Substitutions at an antibody interface with the copper chaperone PCu(A)C

The target is the copper chaperone PCu(A)C from *Streptomyces bohaiensis*, possibly a single domain of it: MTVSDGRVYRPILDDRQMTALFFTVTNEATAGDELIAVDAGEVGETMFSDHVHLSEGSGRMEMIDSITFAPEQTLAMTAFTQNIMVHLKRPLELGEELDFTLVFRQAGEVRASAVVVRHGE

The starting antibody Fv, with each chain numbered sequentially from its first residue: VH: EVQLVESGGGLVQPGGSLRLSCAASGFTSIDSMVHWVRQAPGKGLEWVAGIIPENGYTYYADSVKGRFTISADTSKNTAYLQMNSLRAEDTAVYYCARSYHFLGIGIIYWGQGTLVTVSS VL: DIQMTQSPSSLSASVGDRVTITCRASQDVKKLLAWYQQKPGKAPKLLISWASTLLSGVPSRFSGSGSGTDFTLTISSLQPEDFATYYCQQVYSYPYTFGQGTKVEIK

Co-folded model of the target and the binder:
Amino acid sequence: MTVSDGRVYRPILDDRQMTALFFTVTNEATAGDELIAVDAGEVGETMFSDHVHLSEGSGRMEMIDSITFAPEQTLAMTAFTQNIMVHLKRPLELGEELDFTLVFRQAGEVRASAVVVRHGE
Amino acid sequence: EVQLVESGGGLVQPGGSLRLSCAASGFTSIDSMVHWVRQAPGKGLEWVAGIIPENGYTYYADSVKGRFTISADTSKNTAYLQMNSLRAEDTAVYYCARSYHFLGIGIIYWGQGTLVTVSS
Amino acid sequence: DIQMTQSPSSLSASVGDRVTITCRASQDVKKLLAWYQQKPGKAPKLLISWASTLLSGVPSRFSGSGSGTDFTLTISSLQPEDFATYYCQQVYSYPYTFGQGTKVEIK
């Protein structure tokens, strides 16, 4: 399980509330796996979300319990894929590097960092 | 500074067509959505259409589905609303709007609006 | 489509009053609800996202609450600049429908 290219937006809303966290995640194993939790430590609490595009030009936002990875699947997270939301406990500064622990059902704990960027960077 | 400028509004007969444009400056971010929101005179807001420029996915209100087409040209930082088979009930001020798209955020950036009048 | 119903449609109030506006969704929209203020001849202005989170620069007299289907916007002490029309909008499912609006007028 490889995790790279972490970025987190400095929020537009009140700094104590919400932002989005994105990683590129590759399941290098021959079996499926599942990201079941992200530990953000003092930065905040996390949840998973998905933008669901339906086949007839409809769609919705979902709060989901986990992100599933097929064997050899890569997910480069964006606002329009499955991603990680963070309920912040403190403000973020541009360029700050933050440490996260991603918990996979099979691969276990994987440490990764993300840089705080402006929205869309 | 983000600025959105609508153009292309005017007077048109029922059954006619108009194409609205929305030029953006200071807004080049990914993870965003373009919206068109209209407001008939003396009435409330109605979300009309949206597009995700990154992947081209489009969404429409039932009242305009099949008649209106939203599109975006990322090289010009411009979105469009092609309005066909116009009806009197389409008379409204049309706002171009943009949001950074992630869970729960509303529409932050709005244009000044352009008036479309559908009348014989 | 998800219908959003605001109550009341209009109200009259005095400077300093506590004002409460409600918004009801026809389906569960979780906390994916925004509130807007609109003054005559102007584009709407975003006040609140995620049902309760103020946008930077919005006065603290504004607050939002609720989840699921029932939401409330409160202005704790109405100021002269707050006389406007307020809209809720669900941002859960396309089309992103608005409520019909609540006009807050001077008494």

Every structure described here, and every gain, loss or absence of effect, was computed rather than measured.

The first mutant carried heavy-chain D31N + Y59L + L103M. It is predicted to weaken binding greatly, so the starting design remained the best. Asp31, in CDR-H1, had formed a salt bridge with target Arg7 and hydrogen bonds to Tyr9 and the backbone of Ala79; Asn31 kept only one hydrogen bond, to His119. In CDR-H2, Tyr59 had hydrogen-bonded to target His53, whereas Leu59 merely packed against Gly59 and Arg60. Met103, in CDR-H3, made fainter contact than Leu103, and the whole pose shifted. Leucine cannot replace tyrosine's hydrogen bond, which may be part of the reason.

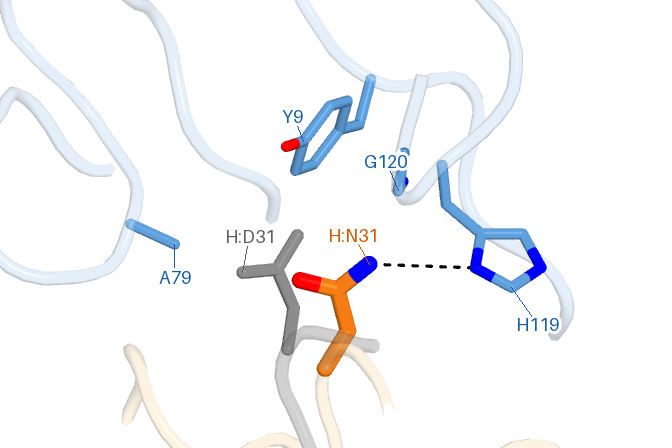
Heavy-chain D31N, with the old side chain in gray, the new one in orange and target residues Tyr9, Ala79, His119 and Gly120 in blue. In every panel, a dashed line is a polar contact in that particular model; a bond that most other predictions lack is treated as absent in the text.

Next came light-chain K30Y + T53N + Y92I. This mutant is favored by the calculation, and it became the best design so far. Lys30, in CDR-L1, had no steady partner, while Tyr30 packed on target Met63. In CDR-L2, Thr53 had rested on Gln17; Asn53 instead hydrogen-bonded to His87. Ile92, in CDR-L3, kept Tyr92's packing on Arg60 and its backbone pairing with Met61. The new contacts at positions 30 and 53 plausibly helped, although heavy-chain Asp31 lost its salt bridge with Arg7 and the three effects cannot be separated.

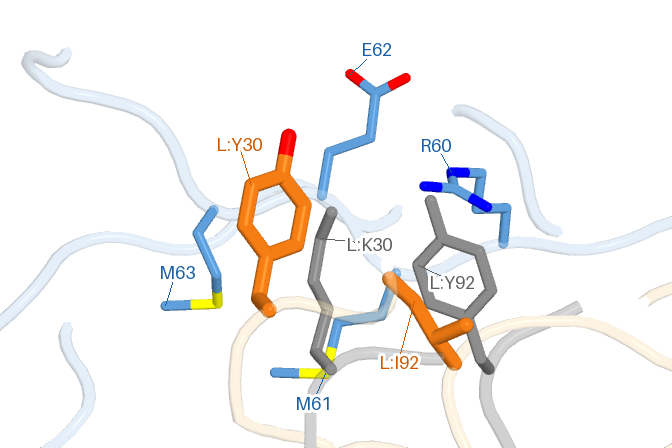
Light-chain Y92I and K30Y, with target residues Arg60, Met61, Glu62 and Met63.

Light-chain I92Q + Y94M followed, both in CDR-L3. The pair comes out ahead in the prediction and was carried forward. Gln92 gave up the packing on target Arg60, but its side chain gained a hydrogen bond to the backbone of Met61, beside the backbone pairing already there. Met94 kept the backbone pairing with Gly59 but not the packing of Tyr94. Light-chain Tyr30 also gained a hydrogen bond to Glu62. A polar side chain at position 92 probably suits this exposed backbone better than a greasy one.

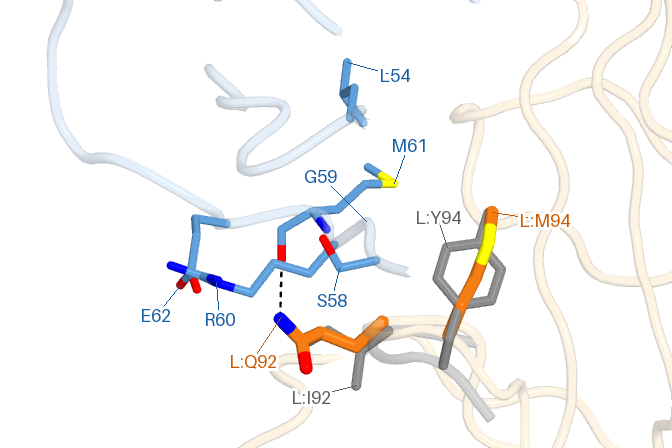
Light-chain I92Q and Y94M, with target residues Leu54, Ser58, Gly59, Arg60, Met61 and Glu62.

The following mutant combined heavy-chain T58G with light-chain S56H + Q92W. It falls far behind in the prediction, and the best design so far stood. In CDR-H2, Thr58 had hydrogen-bonded to target Glu56 and paired with the backbone of Gly57; Gly58 did little more than graze Gly57. His56, in CDR-L2, gained packing on Asp14. Trp92 packed on Arg60 but lost Gln92's side-chain hydrogen bond to Met61, and Tyr30 lost its bond to Glu62. Those lost polar contacts may outweigh the added packing.

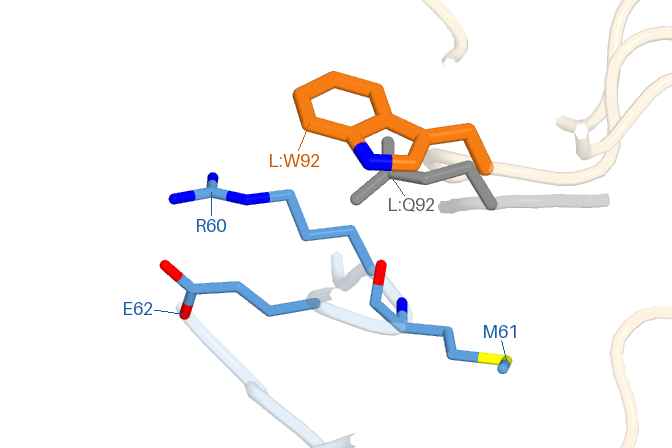
Light-chain Q92W, with target residues Arg60, Met61 and Glu62.

Light-chain Y30V + N53Y was tried on the same background. The calculation disfavored it, and neither substitution was kept. Val30 only brushed target Met63, where Tyr30 had packed on Glu62 and Met63 and hydrogen-bonded to Glu62. Tyr53 kept the hydrogen bond to His87 and added packing on Met18 and His87, so its own contacts give no sign of harm. Valine's inability to hydrogen-bond to Glu62 through its side chain is a likelier cause.

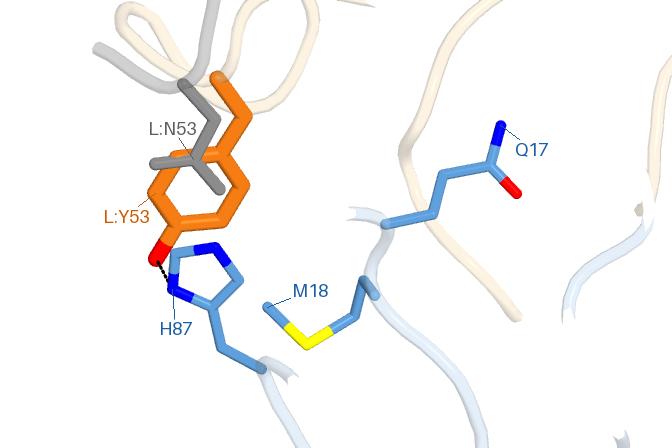
Light-chain N53Y, with target residues Gln17, Met18 and His87.

Another mutant joined heavy-chain I108V to light-chain L54G. Its predicted binding was about the same, and the best design so far was left unchanged. Val108, in CDR-H3, packed on target Leu13 just as Ile108 had. In CDR-L2, Leu54 had offered a backbone hydrogen bond to Gln17, which Gly54 lost. Valine is only slightly smaller than isoleucine and equally nonpolar, which probably explains why the contact with Leu13 survived.

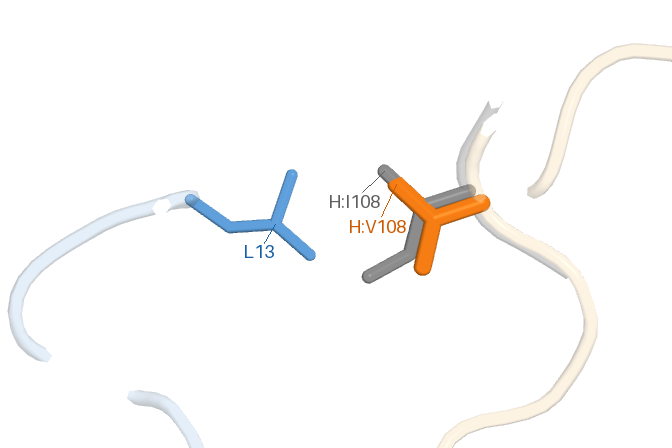
Heavy-chain I108V, with target residue Leu13.

Heavy-chain L103F + light-chain L32D came next. This mutant is predicted to weaken binding severely, and it was set aside. Leu103 had packed on target Thr19, Ala20 and Met85; the larger Phe103 met Met61, Met63 and Met85 instead. Leu32, in CDR-L1, had packed on Met61, but Asp32 hardly made contact. The pose shifted, and heavy-chain Glu54 and Asn55 both lost their packing on Phe80. A charged aspartate is probably a poor partner for nonpolar Met61, though the share due to L103F is unknown.

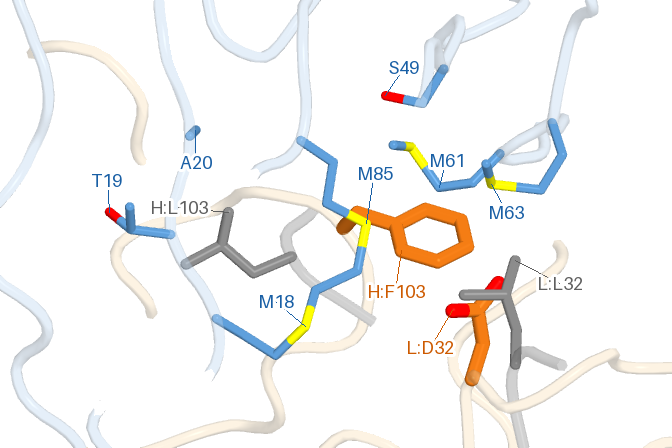
Heavy-chain L103F and light-chain L32D, with target residues Met18, Thr19, Ala20, Ser49, Met61, Met63 and Met85.

In heavy-chain I105D + light-chain S49R, one substitution lay in CDR-H3 and the other in the light-chain framework. The mutant comes out behind in the prediction, so the best design did not change. Residue 105 made only slight contact with target Met18, as isoleucine or as aspartate. Ser49 had hydrogen-bonded to Gln17; Arg49 packed on Gln17 without that bond. Its loss may have contributed.

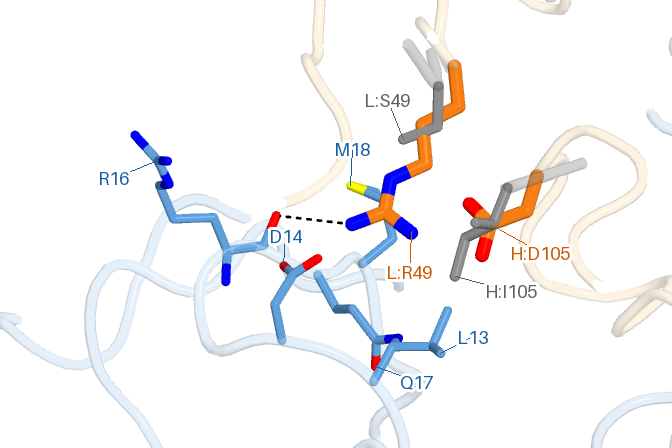
Light-chain S49R and heavy-chain I105D, with target residues Leu13, Asp14, Arg16, Gln17 and Met18.

Light-chain Y30E + Q92R + M94Y changed three positions facing one target strand. The combination is disfavored by the calculation and was not retained. Glu30 packed on Met63 but lost the hydrogen bond to Glu62. Arg92 kept the backbone pairing with Met61, yet placed its positive charge near that of target Arg60. Tyr94 regained a hydrogen bond to His51 and packing on Gly59, which did not rescue the mutant. Like charges, Glu30 near Glu62 and Arg92 near Arg60, offer a likely reason.

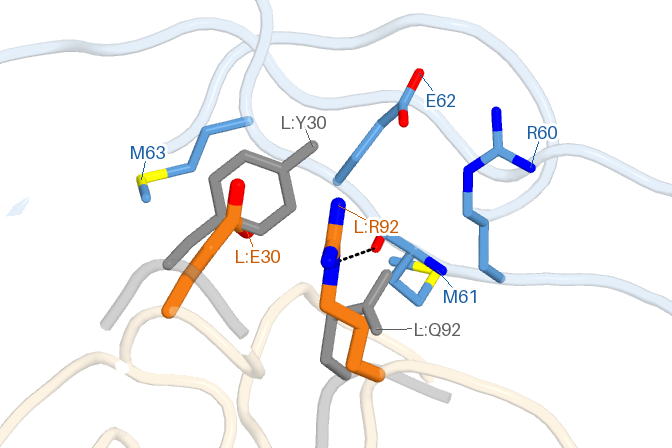
Light-chain Q92R and Y30E, with target residues Arg60, Met61, Glu62 and Met63.

Heavy-chain F102L was then combined with light-chain Y30S + N53I. Binding is predicted to weaken, and the earlier design stayed in place. Phe102, in CDR-H3, had packed on target His51, Leu54 and Phe80; Leu102 reached only Met85, and the pose shifted. Ser30 scarcely met Met63 and lost the bond to Glu62. Ile53 packed on Met18 and His87 but no longer hydrogen-bonded to His87. Leucine's smaller, non-aromatic side chain probably fills the Phe102 site less well, though all three changes could matter.

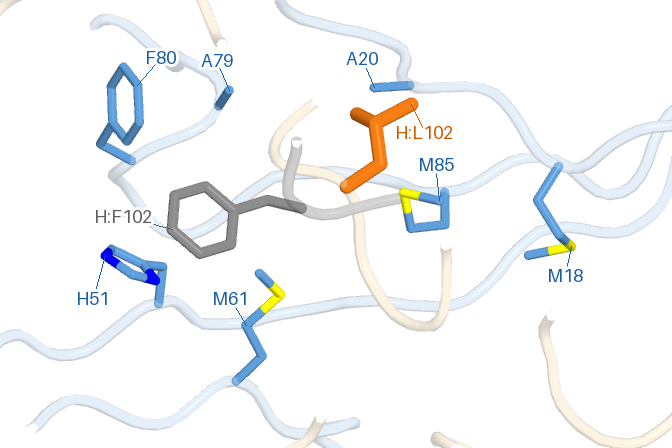
Heavy-chain F102L, with target residues Met18, Ala20, His51, Met61, Ala79, Phe80 and Met85.

The next set was heavy-chain I108L + light-chain Y30E + Q92Y. It ranks far behind in the prediction, and none of it was adopted. Leu108 still packed on target Leu13. Glu30 again kept Met63 while losing the hydrogen bond to Glu62. Tyr92 packed on Arg60 but lacked Gln92's side-chain bond to the Met61 backbone. Two lost hydrogen bonds, with glutamate set near a target glutamate, plausibly account for some of the drop.

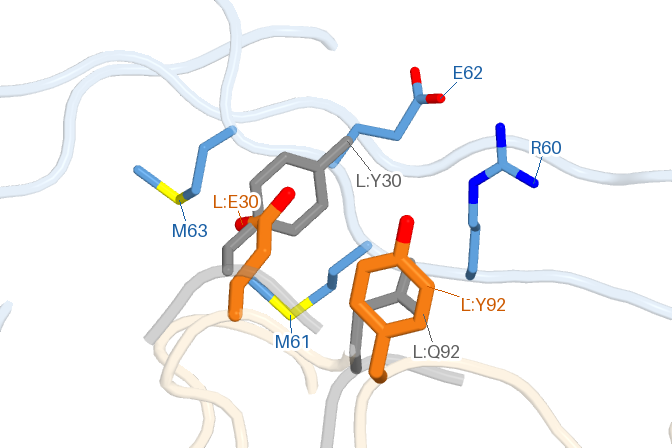
Light-chain Q92Y and Y30E, with target residues Arg60, Met61, Glu62 and Met63.

Heavy-chain P53L + Y100F + Y109K altered one residue in CDR-H2 and two in CDR-H3. The mutant is predicted to strengthen binding, and it became the best design so far. Residue 53 had no steady target contact before or after. Phe100 kept Tyr100's packing on Ile12 and His119 but lost its side-chain hydrogen bonds to the backbones of Ile12 and Leu13. Lys109 gave up a faint contact with those same two residues. Elsewhere, heavy-chain Asp31 gained a hydrogen bond to His119 and His101 one to the backbone of Ala79. These contacts do not clearly explain the gain, or which substitution brought it.

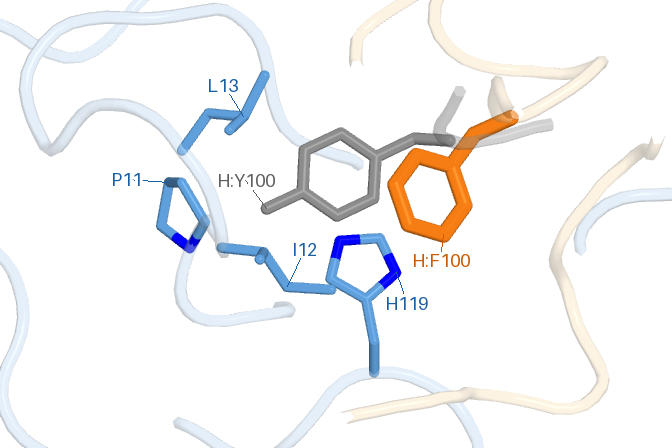
Heavy-chain Y100F, with target residues Pro11, Ile12, Leu13 and His119.

On this new background, heavy-chain H101E was joined to light-chain L55Q + Q92R. The mutant is strongly disfavored by the calculation, so the background was kept. Glu101 still packed on target Phe80 but lost His101's packing on His53 and its hydrogen bond to the backbone of Ala79. Residue 55 touched the target only lightly in either form. Arg92 kept the hydrogen bond to the Met61 backbone and even added a salt bridge with Glu62, but again lay near Arg60. That repulsion may offset the new salt bridge.

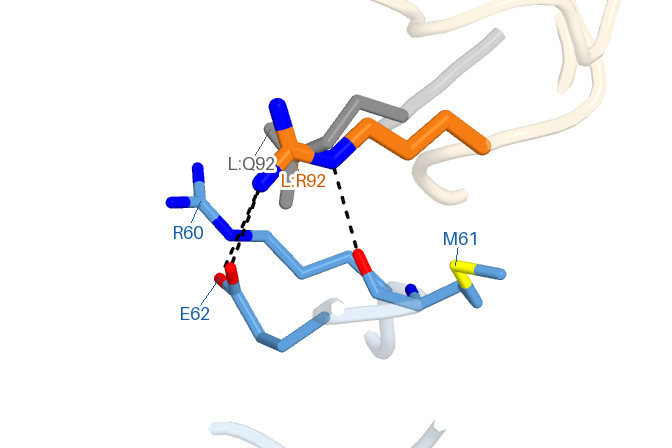
Light-chain Q92R, with target residues Arg60, Met61 and Glu62.

Heavy-chain T28Y + G104W introduced two large aromatic residues. Predicted binding drops sharply, and both were discarded. Residue 28, in CDR-H1, had no steady contact in either form. Gly104, in CDR-H3, had only grazed target Met61, whereas Trp104 packed on His51 and Met61. Meanwhile Tyr59 lost its hydrogen bond to the Leu54 backbone and His101 its bond to the Ala79 backbone. Tryptophan is far larger than glycine, so it may have disturbed neighboring contacts while making its own.

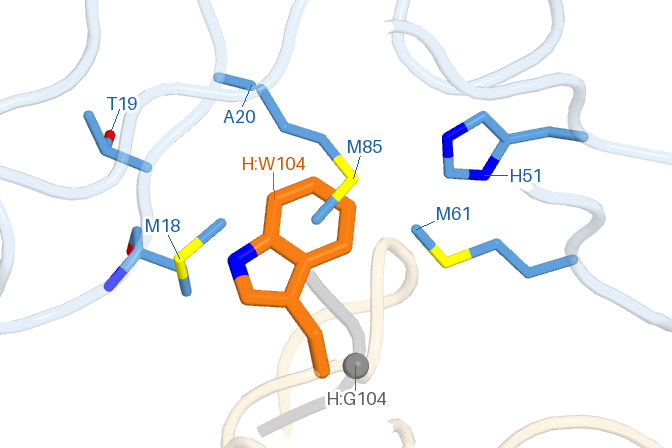
Heavy-chain G104W, with target residues Met18, Thr19, Ala20, His51, Met61 and Met85.

Heavy-chain N55V + Y59F was combined with light-chain L55F. This mutant comes out behind in the prediction, leaving the best design as it was. Val55 packed on target Phe80 as Asn55 had, and light-chain residue 55 still made only faint contact. Phe59 kept packing on Gly57 and Ser58 but lost the hydrogen bond to the Leu54 backbone. Since phenylalanine lacks tyrosine's hydroxyl, that lost bond is a reasonable suspect.

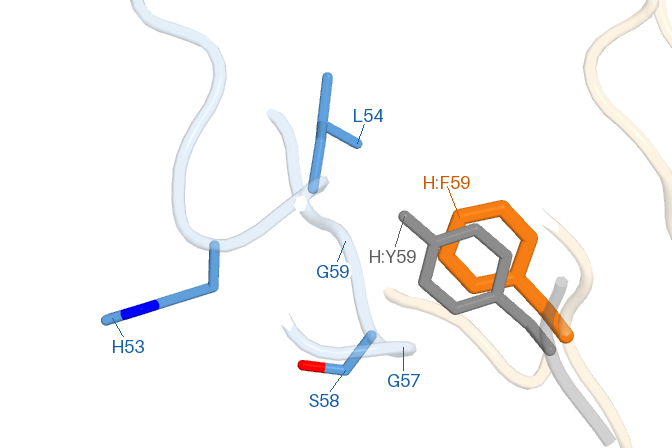
Heavy-chain Y59F, with target residues His53, Leu54, Gly57, Ser58 and Gly59.

Heavy-chain F100M + light-chain L32I + Q92V exchanged three contact residues for other nonpolar ones. It is predicted to weaken binding and was not carried forward. Met100 still packed on target Ile12 and His119, and Ile32 on Met61, with Met63 added. Val92 kept the backbone pairing with Met61 but lost the side-chain hydrogen bond there, which valine cannot make. That loss may explain part of the result.

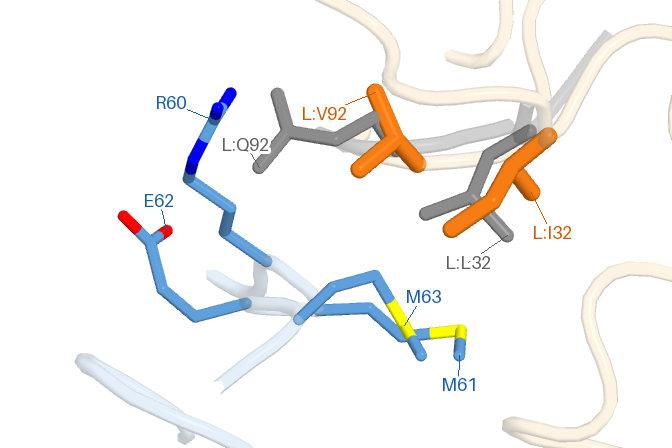
Light-chain Q92V and L32I, with target residues Arg60, Met61, Glu62 and Met63.

The overall best was therefore the mutant that introduced heavy-chain P53L + Y100F + Y109K, which also carries light-chain K30Y + T53N + Y92Q + Y94M. It is predicted to bind far better than the starting design: VH: EVQLVESGGGLVQPGGSLRLSCAASGFTSIDSMVHWVRQAPGKGLEWVAGIILENGYTYYADSVKGRFTISADTSKNTAYLQMNSLRAEDTAVYYCARSFHFLGIGIIKWGQGTLVTVSS VL: DIQMTQSPSSLSASVGDRVTITCRASQDVYKLLAWYQQKPGKAPKLLISWASNLLSGVPSRFSGSGSGTDFTLTISSLQPEDFATYYCQQVQSMPYTFGQGTKVEIK

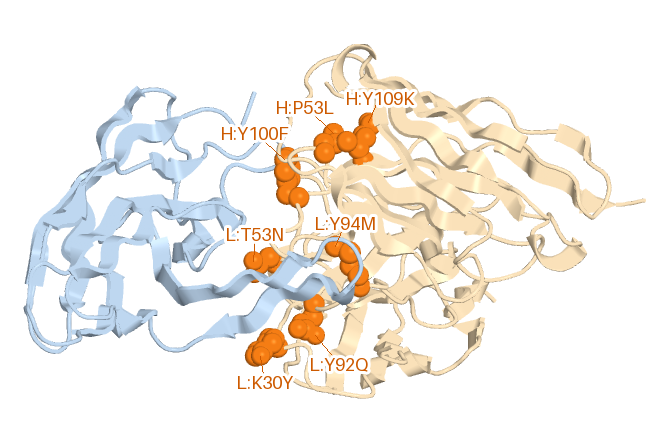
The whole final complex, with the target in pale blue, the binder in pale orange and the side chains that differ from the start as orange spheres.

Taken together, the predictions favor a binder that lays nonpolar side chains on this target's greasy patches and satisfies the polar groups between them. On the heavy chain, Phe102 serves the pocket around Tyr9, Ala20, His51 and Ala79, and Leu103 packs on Thr19 and Ala20; every replacement tried at either position fell behind, always in company. Position 108 needs a modest nonpolar residue against Leu13, with isoleucine and valine nearly equivalent in the one close comparison. An aromatic residue suits position 100, beside Ile12 and His119. Tyr59 seems to need both its ring and its hydroxyl.

On the light chain, Tyr30 is favored for joining contact with Met63 to a hydrogen bond with Glu62; valine, serine and glutamate there all appeared in weaker mutants. Asn53 pairs with His87, and Leu32 covers Met61. At position 92, glutamine's side-chain bond to the Met61 backbone looks valuable, since the backbone pairing persisted with every residue tried and so cannot explain the differences.

The predictions advise against positive charge at light-chain position 92, near Arg60, negative charge at position 30, near Glu62, and a charged residue at position 32 against Met61. They also caution against a bulky residue at heavy-chain position 104. Because substitutions were always made in groups, each of these lessons is a likely reading, not an isolated effect. Extra packing alone was no guarantee of a better prediction.